Designing a nanobody against a VapC family toxin

A phenylalanine on a short loop between two strands is the landmark of this site, with hydrophobic strand residues and several charges lying nearby. It belongs to the target, a VapC family toxin from a type II toxin-antitoxin system of Alphaproteobacteria. Every structure and binding effect here is computed rather than measured.

Target sequence: MITISFDSQQLHDDCVNLQRAEQLFGSISAEALVTFLSDAAAFENAGELIEFLDGQVGINFDDSLFVAIGSEYRAALVVVGRRFLRDANDRIVWDSVTRLKLVEISRLP

Starting nanobody: EVQLVESGGGLVQPGGSLRLSCAASGFTFRDYWMYWVRQAPGKGLEWVSEITTKGSLRKYPQSVRGRFTISRDNAKNTLYLQMNSLRPEDTAVYYCAKENGGGFFYIYNLEQLVRGQGTLVTVSS

Here is the predicted structure of the unmutated complex.
């Protein structure tokens, strides 16, 4: 099971309260955000989540994940904790990742 | 035209400090993650720090953690790197870099970042 934490209480409240999310991001993006959070929690690990999201997710060189949230926003997530593996090239074994932290919702640049 | 102009490099003794600045123009600075990357003589690019659009998250590789601090001033379109406790192995050209925005196809290659011309930092006795 994937666990998603939030970088702050305000960010948590902005994302998990549908009415608040709608005020901040609009109804389409707010629904996409709630769907993403629900879908992420249903997967066993980040590898499965990334595969499911396919072209809706990017992996940055610093191992951050950028996830499209509707057409106008993105969520940025980072790996947290120490209970994950790295391969011989020091790249994350995403199937070993079960803890992510949402650090930012921002407009797509 | 995107422009990133680094300054503040120079010669410093081990244990010393420097503050690098990067003036940004030609794009909406406050909407982009920004980075510092460096290239030591004869080596490839190494990321040194990153900062989110509002500065809520700042990340560093282990090699500089606790010694370097990234910051930004979105009102002045300026990125900073405070470097403390400098070591000879920190000798490099330091580049201000902008995320390549607009897509979710990130490549694990730092060369894809939009970089300025760089500023040389030399740490030597």

Numbering runs sequentially along each chain, without an antibody scheme. The landmark, target Phe61, meets nanobody Tyr35, Trp47, Leu110 and Leu113, while nanobody Trp33 lies against the adjoining strands. Each variant makes its replacements in the incumbent, the best nanobody so far.

1. With p.Tyr35Arg + p.Ser56Asp, predicted binding is far weaker. In CDR1, Tyr35 hydrogen-bonds to target Asn60 and rests against target Phe61, whereas CDR2 Ser56 only grazes the toxin. A charged arginine is probably a poor substitute for a ring here, but the variant has no reliable placement from which to judge either replacement.

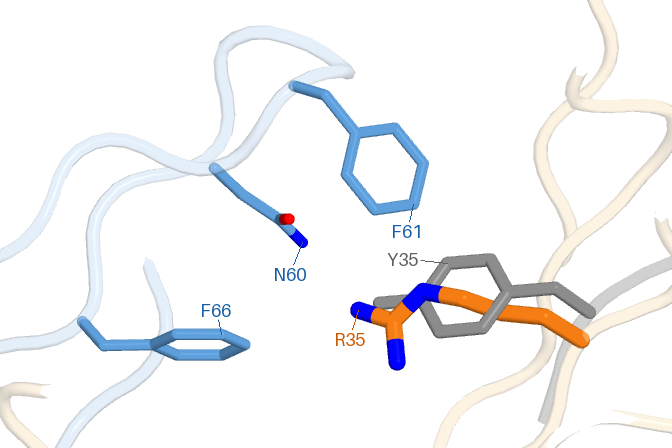
The site of p.Tyr35Arg, with the old side chain gray, the new one orange, and target Asn60, Phe61 and Phe66 blue. Throughout, dashed lines are the polar contacts of just the one model drawn; some don't hold up in repeat predictions, and the text doesn't count them.

2. The variant p.Trp33Ile + p.Tyr108Met comes out far behind in the prediction. CDR1 Trp33 covers target Ser64, Phe66 and Ala76 and hydrogen-bonds to target Glu104, while CDR3 Tyr108 leans on target Ile59 and Asn60. Removing both rings plausibly costs too much buried surface, though where the new side chains sit is uncertain.

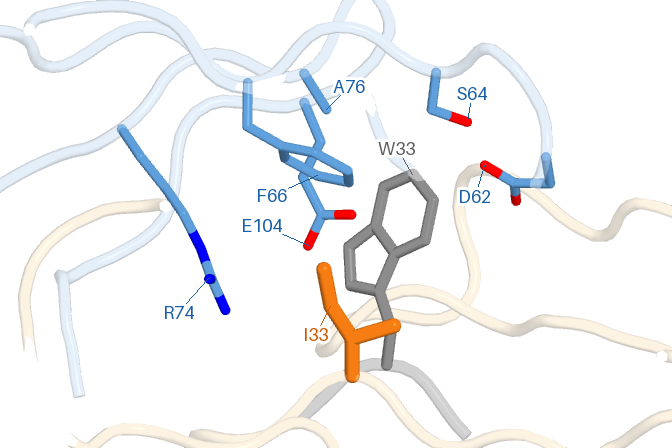
The replacement p.Trp33Ile beside target Ser64, Phe66, Ala76 and Glu104.

3. Under p.Trp33Tyr + p.Leu110Trp, the modelled interaction gets much weaker. Tyrosine keeps a ring at nanobody position 33 but offers less area than the indole, and tryptophan may crowd the spot where CDR3 Leu110 meets target Phe61. No dependable complex emerges to distinguish these explanations.

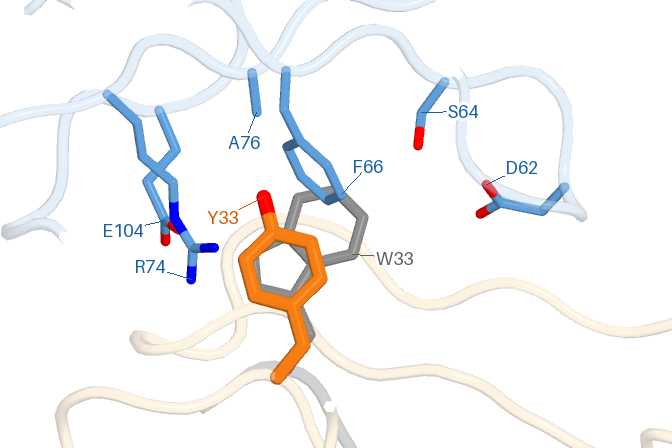
A view of p.Trp33Tyr with target Ser64, Phe66, Ala76 and Glu104.

4. Combining p.Glu99Thr + p.Tyr106Trp is predicted to weaken binding greatly. Both sit in CDR3, where Glu99 forms a salt bridge with target Arg74 and Tyr106 contacts target Ile59. Threonine cannot supply that charge, which is a reasonable suspect, but the variant's geometry is unresolved and the larger ring may also matter.

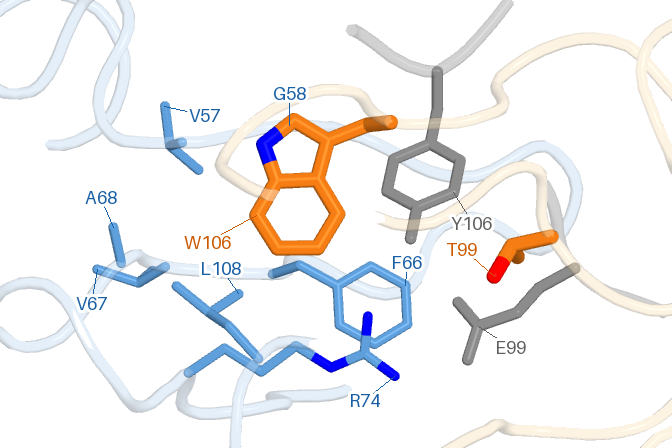
The replacements p.Glu99Thr + p.Tyr106Trp among target Val57, Gly58, Phe66 and Arg74.

5. Next, p.Trp33Gln + p.Glu50Arg underperforms heavily in silico. CDR2 Glu50 lies close to target Asp62, so reversing its charge looks attractive on paper. Any benefit may be swamped by the bulk of arginine or the loss of the Trp33 indole from CDR1; the prediction cannot settle on a bound arrangement.

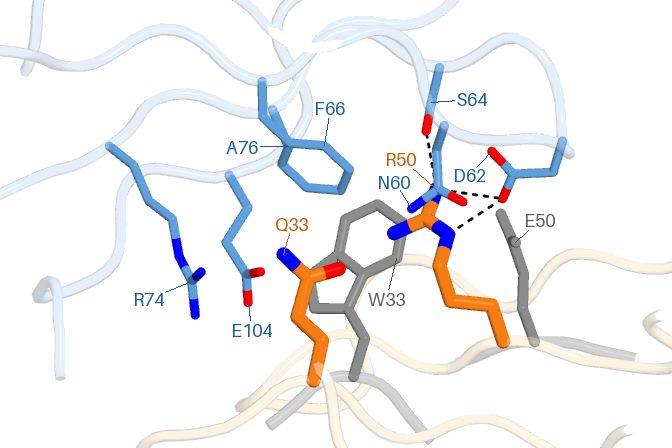
Target Asn60, Asp62, Phe66 and Glu104 around p.Trp33Gln + p.Glu50Arg.

6. For p.Tyr106Ser + p.Tyr108Asn, predicted binding is weaker. Both CDR3 tyrosines press against target Ile59, and the second also reaches target Asn60. Their small polar successors merely brush this strand, suggesting that the loop needs a substantial side chain in at least one of these positions.

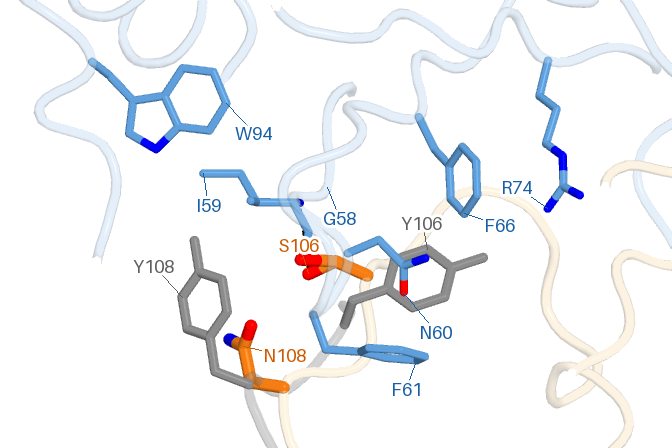
The pair p.Tyr106Ser + p.Tyr108Asn alongside target Gly58, Ile59, Asn60 and Phe61.

7. The pair p.Leu57Gly + p.Lys59Phe falls far behind in the prediction, leaving the starting design as incumbent. In CDR2, Leu57 touches target Val103, and Lys59 engages target Asp62 through a salt bridge and a hydrogen bond to its backbone. Glycine lacks the hydrophobic side chain and phenylalanine the charge. Either loss could matter, as there is no trustworthy model of the new contacts.

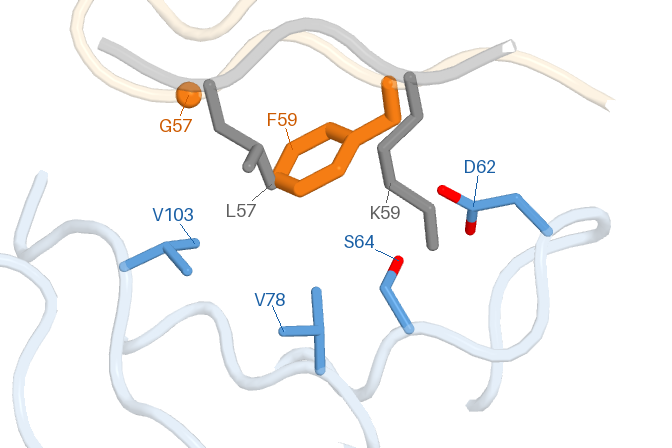
A close-up of p.Leu57Gly + p.Lys59Phe with target Asp62, Ser64, Val78 and Val103.

8. With p.Thr53Pro + p.Tyr106Lys, predicted binding is stronger, and this variant becomes the incumbent. CDR2 Thr53 gives up its hydrogen bonds to target Glu104, and the proline settles against target Ser106. CDR3 Lys106 only skims the strand that the tyrosine contacts. Elsewhere, nanobody Asp31 gains a backbone hydrogen bond to target Arg74, and nanobody Trp33 and Tyr35 close against target Asn60, although nanobody Trp33 and Lys59 lose hydrogen bonds. Proline may stiffen CDR2 and reseat neighbouring CDR1, but its effect is not isolated.

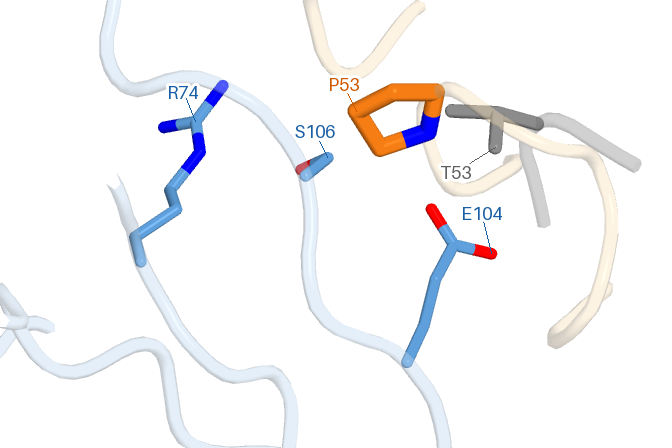
The replacement p.Thr53Pro near target Arg74, Glu104 and Ser106.

9. The variant p.Leu57Val + p.Phe104Trp underperforms the incumbent in silico. Valine retains the leucine's contacts with target Val78 and Val103. In CDR3, tryptophan keeps target Leu108 but trades target Phe66 for Ala68. Losing that aromatic partner may be the cost, or the shorter valine may fit less snugly.

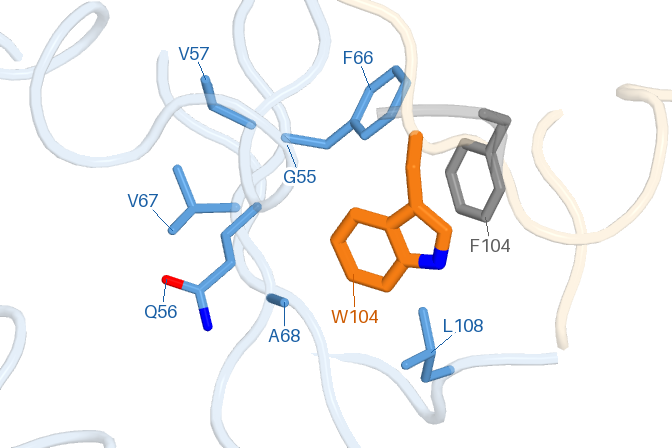
Target Phe66, Ala68 and Leu108 around p.Phe104Trp.

10. Introducing p.Pro53Thr + p.Asn109Asp is predicted to weaken binding. The restored threonine recovers its hydrogen bonds to target Glu104, but CDR1 loses its recently gained contacts with target Arg74 and Asn60. Nanobody position 109 hardly reaches target Phe61 in either form. The seating that accompanies proline seems worth more than the recovered bonds, although the added charge could contribute.

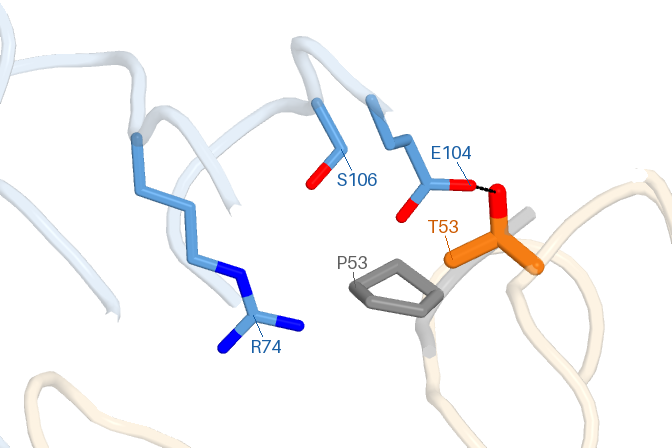
A view of p.Pro53Thr with target Arg74, Glu104 and Ser106.

11. With p.Pro53Thr + p.Tyr108Asn, the modelled interaction gets much weaker. Threonine brings the same rearrangement as in variant 10, and CDR3 now also exchanges the tyrosine's packing against target Ile59 for glancing contacts. The steeper drop suggests, in line with variant 6, that asparagine serves poorly at nanobody position 108.

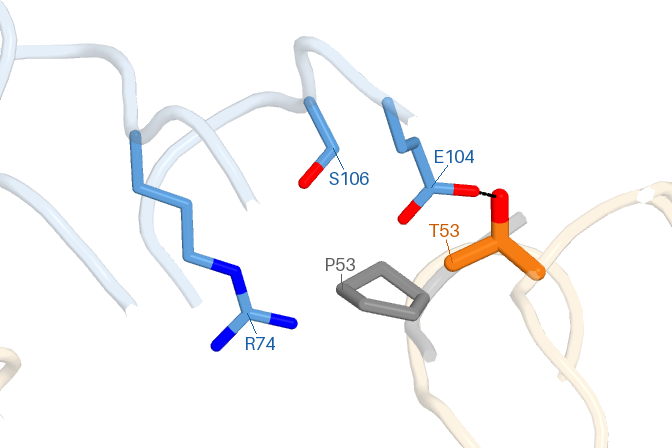
Target Arg74, Glu104 and Ser106 beside p.Pro53Thr.

12. For p.Pro53Met + p.Phe104Trp, predicted binding is far weaker. Flexible methionine displaces the proline next to target Ser106, while tryptophan enlarges the ring next to target Phe66 and Leu108. Variant 9 carries the same tryptophan with a milder penalty, which casts suspicion on methionine, though no credible docking is available to show why.

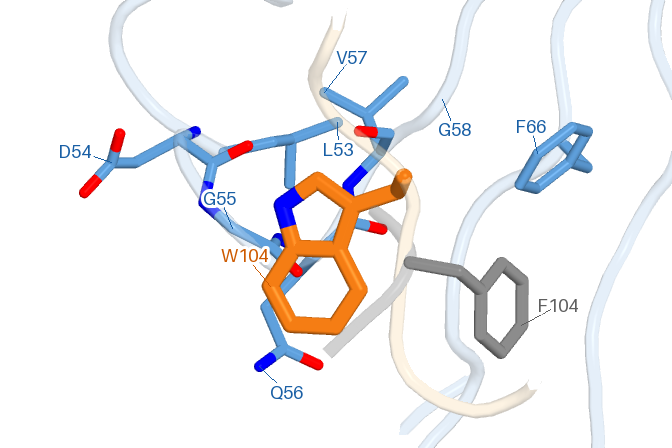
The replacement p.Phe104Trp, laid onto the earlier design's pose, near target Asp54, Gln56, Val57 and Phe66.

13. The combination p.Trp33Phe + p.Lys106Met comes out behind in the prediction. Phenylalanine keeps target Phe66 and picks up target Arg74, but lets go of target Asn60 and Ala76. Nanobody Glu50 also loses its hold on target Asn60 and Ser64. Methionine, like the lysine, scarcely meets the toxin, so the smaller CDR1 ring is the likelier cause.

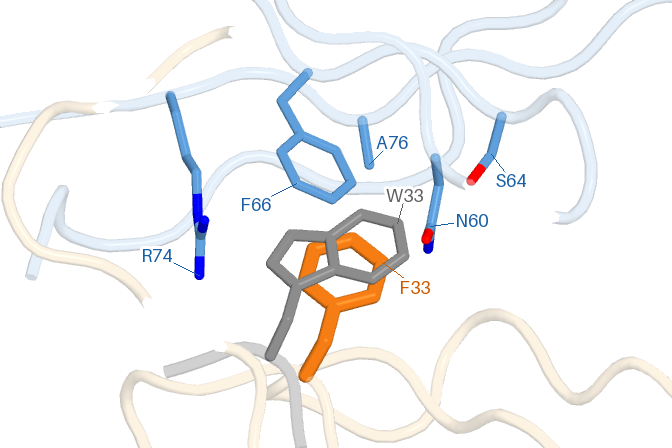
A close-up of p.Trp33Phe with target Asn60, Phe66, Arg74 and Ala76.

14. The variant p.Thr52Ser + p.Tyr108Ile comes out ahead in the prediction and takes over as incumbent. In CDR2, serine preserves the threonine's hydrogen bond to target Glu104. In CDR3, the tyrosine's packing against target Ile59 gives way to isoleucine tucked against target Asn60, Phe61 and Phe66. Nanobody Ile108 and Lys106 both form main-chain hydrogen bonds with the backbone of target Ile59. Beta-branched isoleucine favors an extended chain and may help CDR3 pair with this strand, although serine could share the credit.

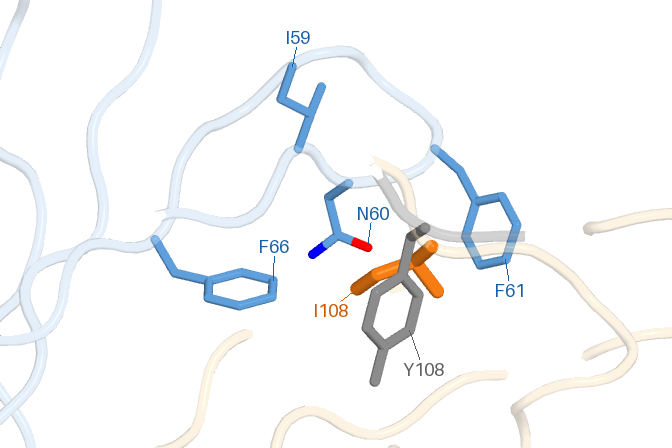
The replacement p.Tyr108Ile beside target Ile59, Asn60, Phe61 and Phe66.

15. After p.Lys59Arg + p.Ile108Arg, predicted binding is essentially unchanged, and the incumbent stays. Nanobody Arg59 makes a salt bridge to target Asp62, which the incumbent's lysine simply rests against. Nanobody Arg108 still contacts target Asn60 and Phe61 and pairs with target Asp63, but it approaches the positive target Arg91, and the backbone pairing with target Ile59 disappears. Gains and losses appear to cancel.

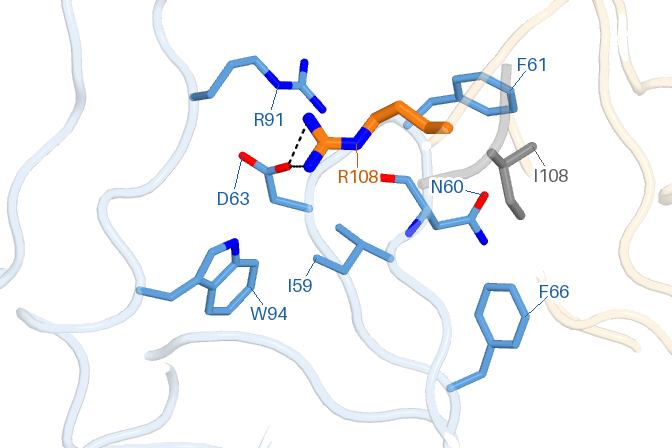
Target Ile59, Asn60, Phe61, Asp63 and Arg91 around p.Ile108Arg.

16. Together, p.Tyr35Gln + p.Lys106Asn are predicted to weaken binding sharply. In the incumbent, Lys106 has acquired a salt bridge to target Asp54, which neutral asparagine cannot reproduce. Glutamine can hydrogen-bond but lacks the ring that nanobody Tyr35 presents to target Asn60 and Phe61. Both losses are plausible causes, since the new contacts cannot be assigned reliably.

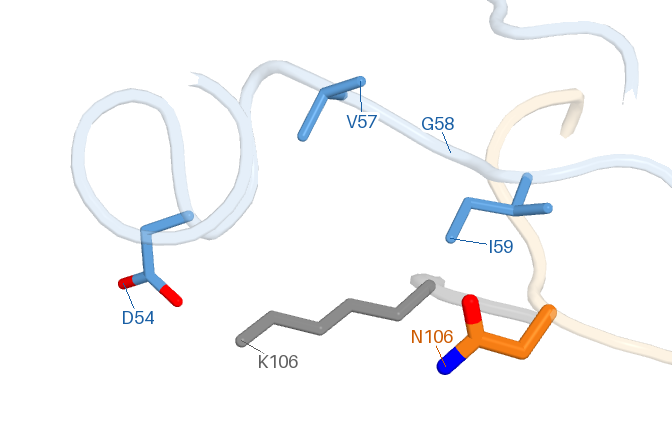
A view of p.Lys106Asn with target Asp54, Val57, Gly58 and Ile59.

17. The pair p.Pro53Thr + p.Ile107Val underperforms by a wide margin in silico. Threonine again bonds to target Glu104, nanobody Lys59 regains its salt bridge, and the CDR3 valine reaches target Phe61 from a position that otherwise makes little contact. Yet nanobody Asp31 loses target Arg74 and Pro109, and nanobody Trp33 leaves target Asn60. The recurring CDR1 losses are suggestive, but the contacts alone do not explain so large a drop.

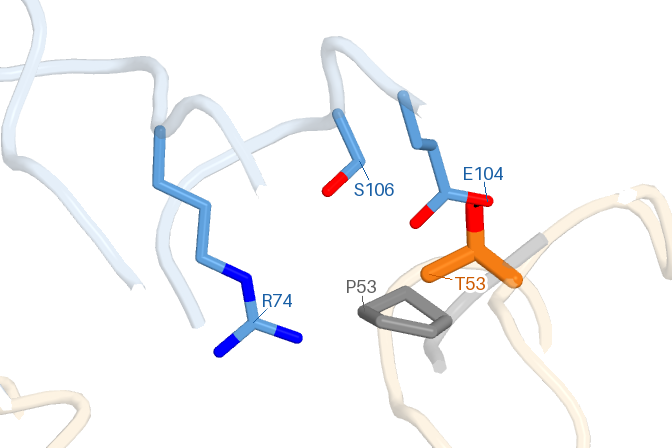
The site of p.Pro53Thr with target Arg74, Glu104 and Ser106.

18. With p.Tyr35Leu + p.Leu57Thr, the modelled interaction gets far weaker. Leucine cannot make the tyrosine's hydrogen bond to target Asn60, and threonine brings a hydroxyl to the nonpolar patch of target Val78 and Val103. These readings rest on the incumbent's contacts, because the variant finds no convincing position on the toxin.

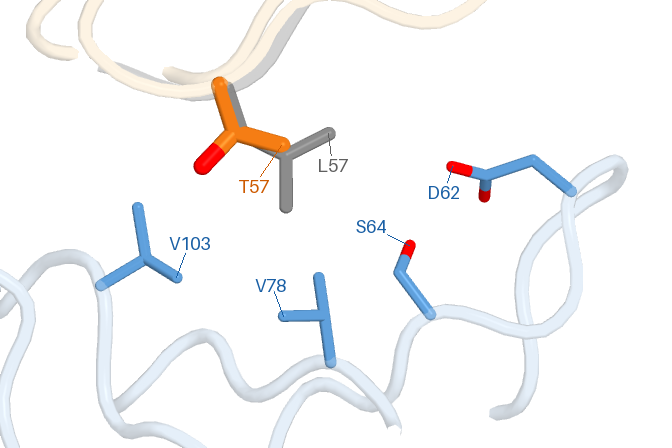
The replacement p.Leu57Thr, laid onto the earlier design's pose, near target Val78 and Val103.

The best design overall is variant 14, which carries p.Thr52Ser + p.Thr53Pro + p.Tyr106Lys + p.Tyr108Ile. It comes out far ahead of the starting nanobody in the prediction, with an interface modelled at moderate confidence.

Final nanobody: EVQLVESGGGLVQPGGSLRLSCAASGFTFRDYWMYWVRQAPGKGLEWVSEISPKGSLRKYPQSVRGRFTISRDNAKNTLYLQMNSLRPEDTAVYYCAKENGGGFFKIINLEQLVRGQGTLVTVSS

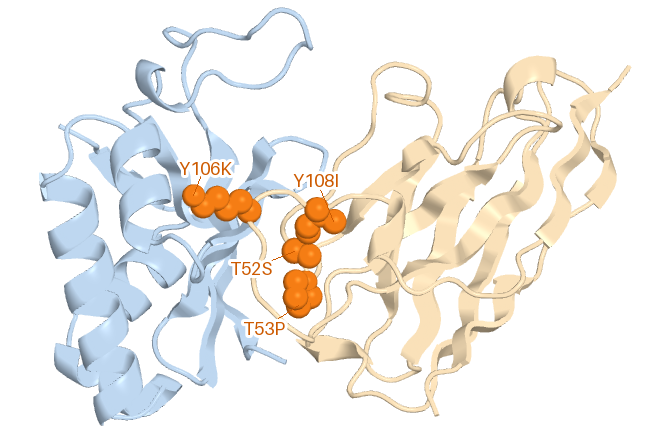
The whole final complex, with the target pale blue, the nanobody pale orange and the side chains that differ from the start as orange spheres.

The predictions favor an aromatic and hydrophobic centre around target Asn60, Phe61 and Phe66. The nanobody supplies a broad indole at Trp33 and a hydrogen-bonding ring at Tyr35, supported by Trp47, Leu110 and Leu113. Beside this centre, they favor a CDR3 that pairs its backbone with target Ile59, with isoleucine at 108 filling in against the target loop and phenylalanine at 104 beside target Ala68 and Leu108. Complementary charges flank the site, with nanobody Glu99 facing target Arg74 and nanobody Lys106 facing target Asp54.

In CDR2, the favored arrangement has proline at 53, small hydroxyl side chains at 52 and 56 bonding to target Glu104 along with the loop's backbone, and leucine at 57 over target Val78 and Val103. A positive side chain at nanobody position 59 appears to suit target Asp62.

Because the replacements all come in pairs, the warnings for single positions remain inferences. The predictions argue against shrinking nanobody Trp33, removing the ring of Tyr35, giving up Pro53, enlarging Phe104 or placing asparagine at 108. They also give no advantage to extra hydrogen bonds or salt bridges when these come at the expense of CDR1 packing or CDR3 backbone pairing.